# Mutational analysis of a minibinder against HmuY

The target was HmuY from Porphyromonas macacae, a member of a family of bacterial heme-binding proteins. Its site comprised strands and loops presenting methionines, prolines and aromatic rings among polar side chains. The starting binder had 63 residues and three helices. All structures and outcomes described here were computed, and none was measured.

Target sequence: MKTKIYTALMAVLFLSLTSCDKDNKKEKEPTPTPPSATLKEITINASDYAKWTYVNLKTGEMKSFFDFSDCNYFKDGKIVETKPARGKESDLAGFEWHIALNHAFIRTNGGEAIETAVKDLNTAPIPESGYEKDKLVENKVLIDMTFMMQGKMGYAAKSYVNPALFKAYEHIKTGGMPPVEYKPTGKVMVLKCKDGSVAKLKFGNFYKEGKAGYVALSYLFFPAK

Starting binder: MKRKDEKIKKKLWKALKKLAEKNAPFIEDEDDVLNRIWDVFMQRLESEDDGEEYLEEFIRLAE

Each round mutated the running best, initially the starting binder.

1. Judged against the running best, I37A conferred essentially no change in predicted binding. In helix 2, binder I37 had rested against target M145 and M153, whereas alanine only grazed M145. That hydrophobic contact appeared dispensable, or was offset by small adjustments elsewhere. The starting binder was retained.

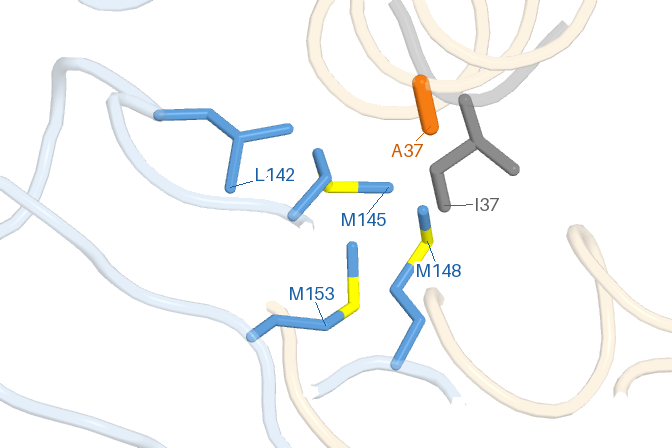
I37A near target M145 and M153, with the old side chain gray, the new one orange and target residues blue. Here and below, any dashes link polar atoms that lie close in one sampled model; the text counts only contacts that most of the models share.

2. With P25D+Y54N, the modelled association seemed to deteriorate. Binder loop residue P25 had lain against target F74, N139 and Y155, and Y54 in helix 3 against target M149. The variant could not be placed reliably, so its contacts were unknown. Replacing either ring with a small polar group may have cost nonpolar packing. The pair was dropped.

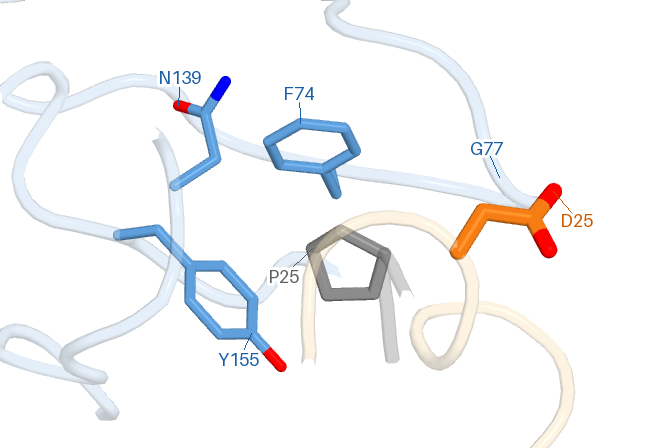
P25D near target F74, N139 and Y155, with the variant laid onto the earlier design's pose.

3. On this prediction, N35A+F41L would leave binding about the same. In helix 2, binder A35 stayed against target P179 and V180 but lost asparagine's hydrogen bond to the V180 backbone. Binder L41 gave up phenylalanine's contact with target M148. A new salt bridge from binder E46 to target K211 may have compensated. Neither mutation was kept.

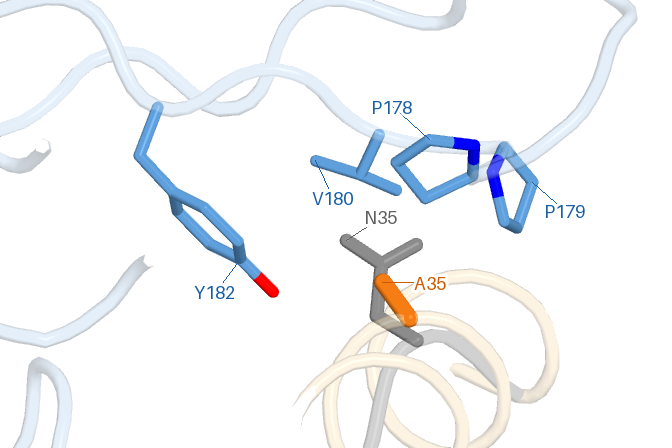
N35A beside target P179, V180 and Y182.

4. With F58L, the binder was predicted to bind about as tightly. The helix 3 phenylalanine had spanned target M148 and M149, while leucine reached only M149. A smaller hydrophobic group apparently sufficed here, and the running best was unchanged.

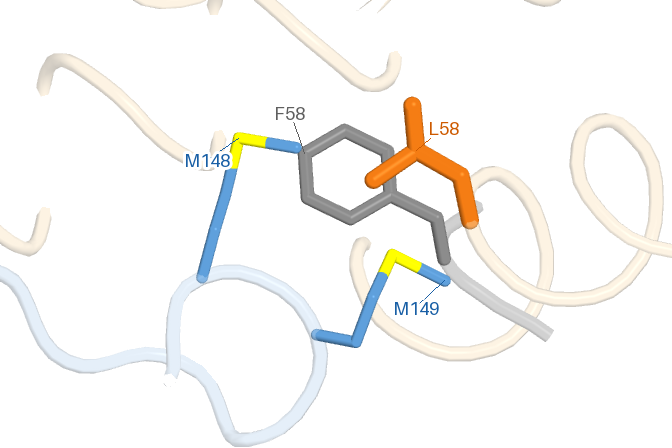
F58L beside target M148 and M149.

5. Judged against the running best, I37M made no appreciable difference to computed binding. Methionine preserved the contacts with target M145 and M153 and added M148. Together with the alanine result, this suggested that binder position 37 was fairly insensitive to the size of its nonpolar side chain. Isoleucine was retained.

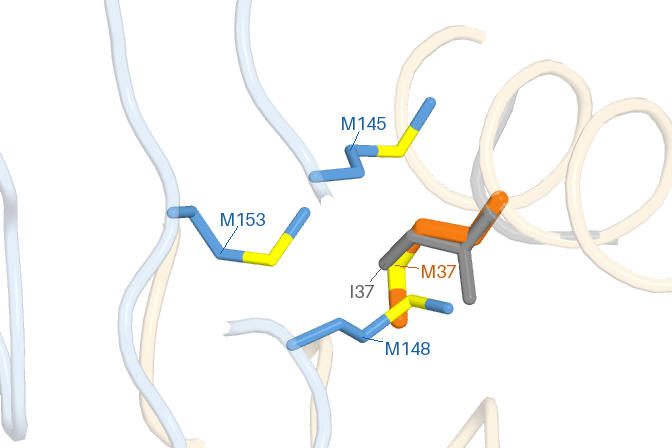
I37M among target M145, M148 and M153.

6. With N23L+Y54F, the predicted association seemed to hold. In helix 1, binder L23 lost asparagine's hydrogen bond to the backbone of target D76 but lay against target G151 and M153, perhaps trading polar contact for packing. Binder F54 still met target M149, suggesting that the tyrosine hydroxyl mattered little. The pair was not carried forward.

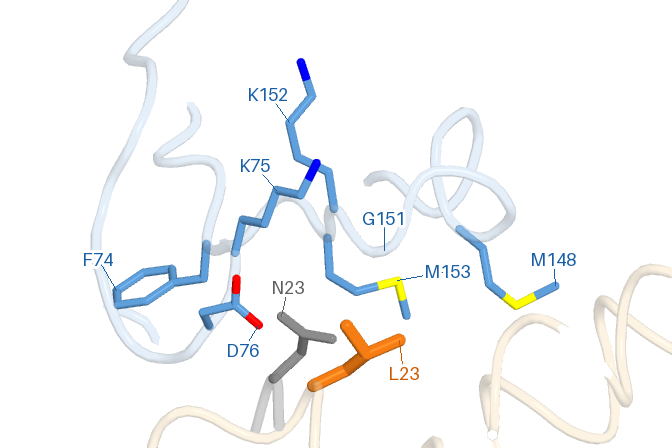
N23L near target D76, G151 and M153.

7. On this prediction, D31I+V40M would make binding much stronger. In helix 2, binder D31 had formed a salt bridge with target K173 and touched V180; isoleucine instead nestled against target K173, P179 and V180. Binder M40 kept valine's contacts with target Y49 and M145 and extended to L142 and D144. Binder W38 also gained contact with target P179, and binder Q43 a hydrogen bond to the backbone of target S47. Broader nonpolar coverage plausibly outweighed the lost salt bridge, although neither mutation was tested alone. This variant became the running best.

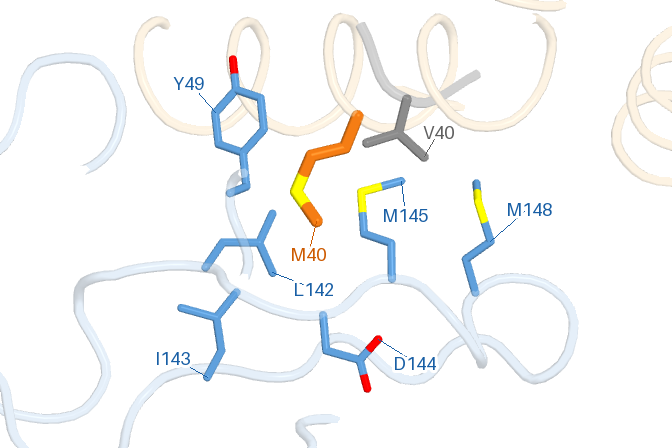
V40M near target Y49, L142, D144 and M145.

8. With K9W+D39W, the modelled binder appeared to bind about as tightly. In helix 1, binder W9 met target M177, as lysine had. In helix 2, binder W39 lost aspartate's hydrogen bond to target Y49 but stayed against that ring and reached target P178, K211 and A212. The extra surface may only have balanced the lost polar interaction. Neither tryptophan was adopted.

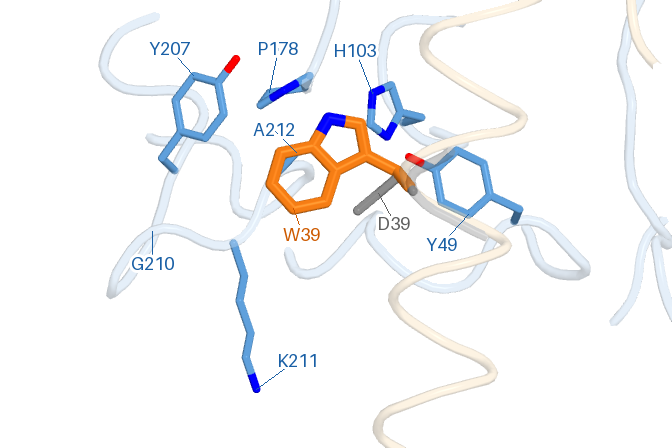
D39W near target Y49, P178, K211 and A212.

9. Judged against the running best, E28Q+I31P conferred greatly diminished predicted binding. Binder loop residue E28 had only brushed target K140, and glutamine made no persistent contact. Binder P31 kept target V180 but lost K173 and P179. Reduced packing, or proline's constraint on the start of helix 2, was a likely cause, though the charge removed at position 28 could have contributed. Both mutations were discarded.

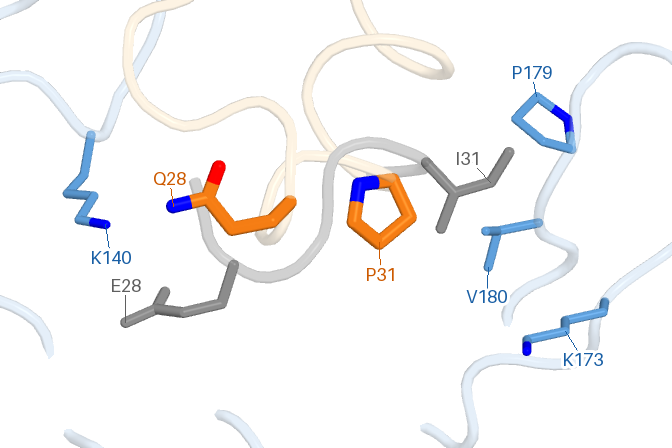
E28Q+I31P near target K140, K173, P179 and V180.

10. With N35G+Q43L, the computed association seemed to deteriorate sharply. Binder N35 had fitted against target P179, V180 and Y182, hydrogen bonding to Y182 and the V180 backbone; glycine left only glancing contact. Binder L43 touched target S47 and K211 but lost glutamine's bond to the S47 backbone and its contact with target Y49. Since alanine had been tolerated at position 35 in an earlier background, glycine may have hurt by removing the remaining packing and loosening the helix. The two effects were not separated, and the pair was dropped.

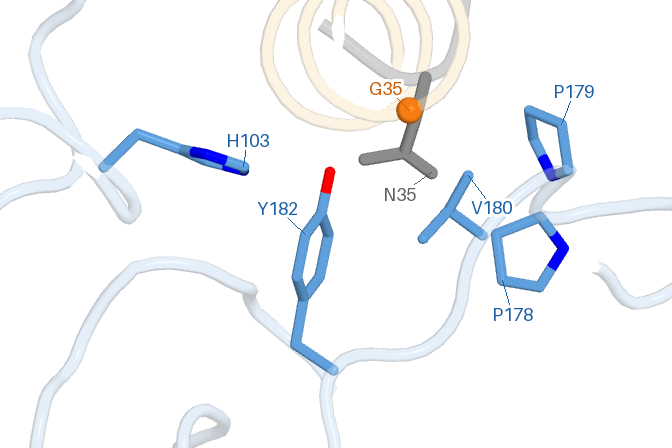
N35G beside target P179, V180 and Y182.

11. On this prediction, R36Q would make binding much weaker. From helix 2, binder R36 had lain against target Y49, F105 and L142 while hydrogen bonding to target N102 and the L142 backbone. Glutamine retained only the Y49 contact, probably because it lacked arginine's reach and array of hydrogen bond donors. Arginine stayed.

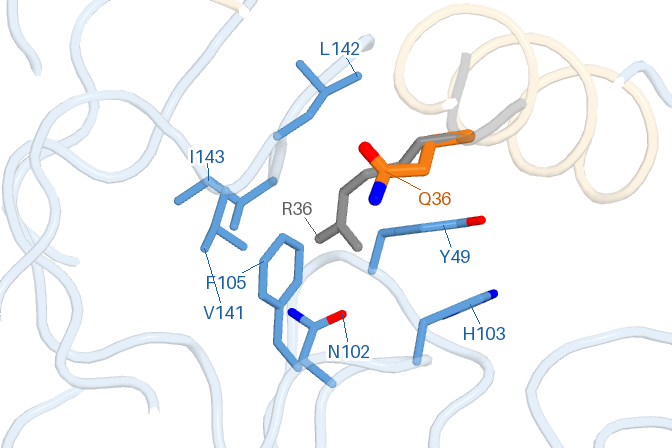
R36Q near target Y49, N102, F105 and L142.

12. With R36W, the binder was predicted to bind far less tightly. Tryptophan preserved contact with target Y49, F105 and L142 but lost the hydrogen bonds to N102 and the L142 backbone. Both replacements of binder R36 shared that loss, suggesting that bulk could not substitute for the charged guanidinium group. The mutation was rejected.

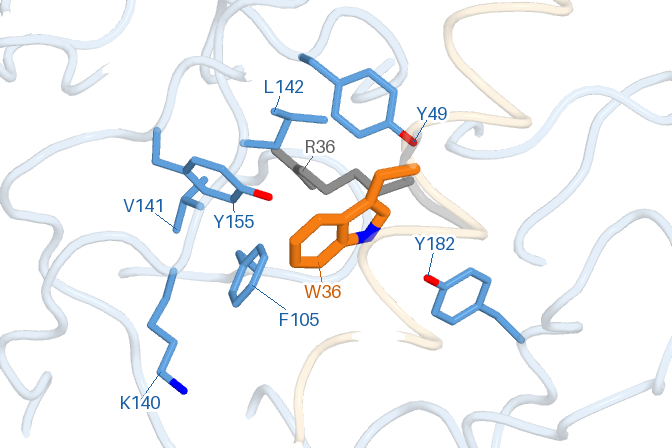
R36W near target Y49, F105 and L142.

13. Judged against the running best, N35D conferred improved predicted binding. Aspartate showed the same contacts as asparagine with target P179, V180 and Y182, and binder M40 newly touched target I143. These nearly identical contacts did not explain the gain, although an electrostatic effect of the added charge was possible. The mutation was carried forward.

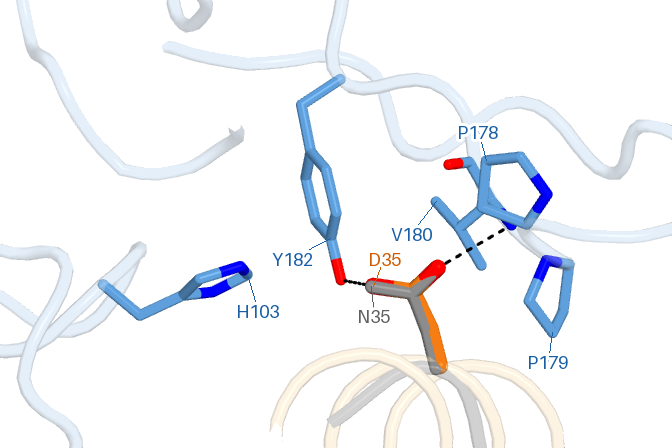
N35D beside target H103, P179, V180 and Y182.

14. With L19F+F26D, the modelled association seemed to improve. In helix 1, binder L19 had touched target M148 and M153, and phenylalanine added M145 and G151. Binder loop residue F26 had rested on target N139 and K140, whereas aspartate had no lasting partner. Aromatic rings pack well against methionine, making F19 a plausible source of the gain, but its contribution was not isolated. Both mutations entered the running best.

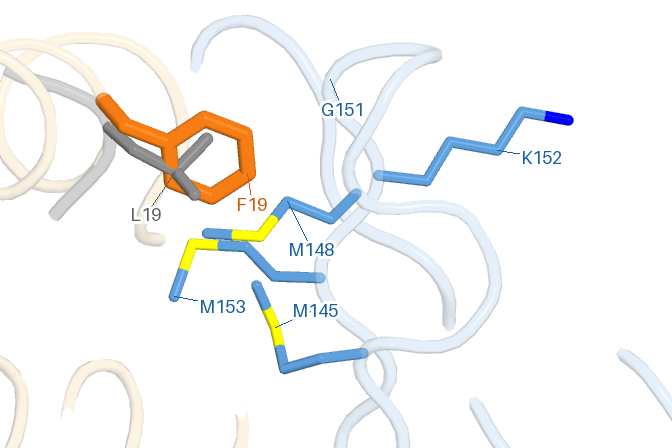
L19F among target M145, M148, G151 and M153.

15. On this prediction, D32E would make binding little different. The longer acid in helix 2 kept the hydrogen bond to target H171 and added another to Y182, while binder L12 and L34 lost contact with target M177 and P179, respectively. Either carboxylate appeared adequate, and aspartate was retained.

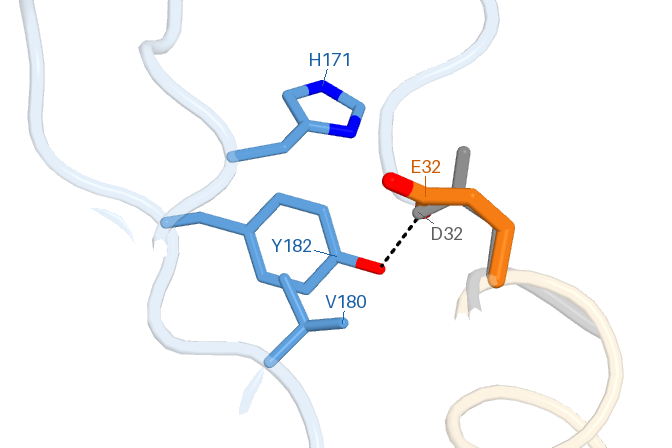
D32E near target H171 and Y182.

16. With L16N+N23D, the binder was expected to bind far less tightly. In helix 1, binder L16 had only skimmed target M148. Binder N23 had touched target K75, G151 and M153 and hydrogen bonded to the backbone at D76 and G77. The variant's placement was too uncertain to assign contacts. Asparagine at position 16 may have disturbed the binder's core, or aspartate at 23 may have been repelled by target D76, a penalty the tolerated leucine would have avoided. The pair was discarded.

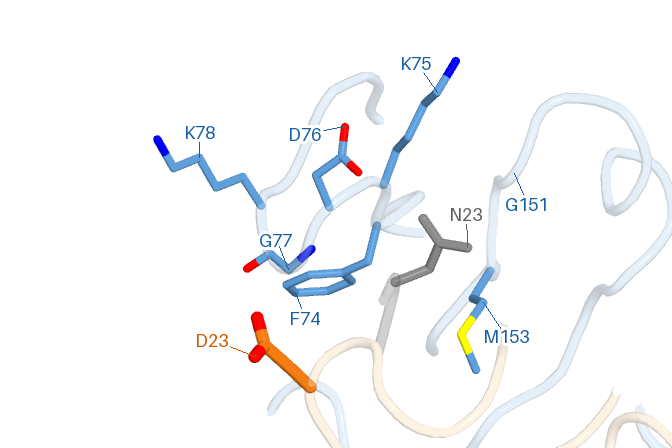
N23D near target K75, D76 and G77, with the variant laid onto the earlier design's pose.

The overall best design came from round 14 and carried L19F+F26D+D31I+N35D+V40M. Its predicted binding was far better than that of the starting binder, and its interface was modelled with confidence.

Final binder: MKRKDEKIKKKLWKALKKFAEKNAPDIEDEIDVLDRIWDMFMQRLESEDDGEEYLEEFIRLAE

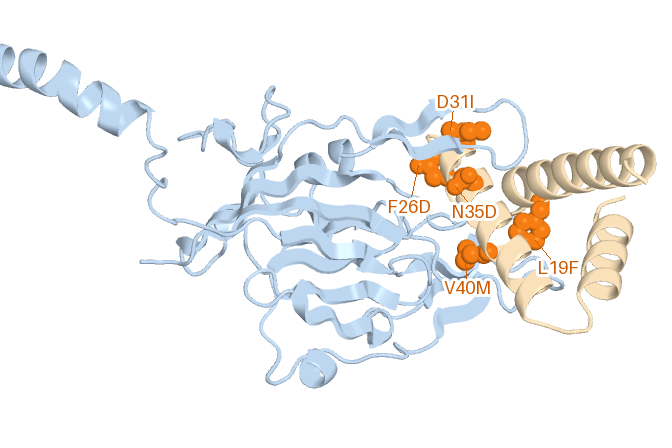
The whole final complex, with the target pale blue, the binder pale orange and side chains that differ from the start as orange spheres.

Overall, the predictions favored an interface carried by binder helix 2. The clearest requirement was arginine at position 36, combining packing with hydrogen bonds to target N102 and the L142 backbone. Aspartate was preferred at 35, beside target V180 and Y182. Hydrophobic isoleucine at 31 and methionine at 40 were favored together, covering the target surfaces around P179 and Y49, respectively. In helix 1, phenylalanine at 19 against the target's methionines was favored in combination with aspartate at loop position 26. Binder positions 32, 37 and 58 tolerated the alternatives tried, and tryptophans at 9 and 39 brought no net benefit.

The predictions argued against replacing binder R36, and against the pairs E28Q+I31P, N35G+Q43L, P25D+Y54N and L16N+N23D. By inference from those pairs, they favored keeping proline and glycine off the contact face of helix 2, retaining nonpolar or aromatic side chains at binder positions 16, 25 and 54, and avoiding an acid next to target D76.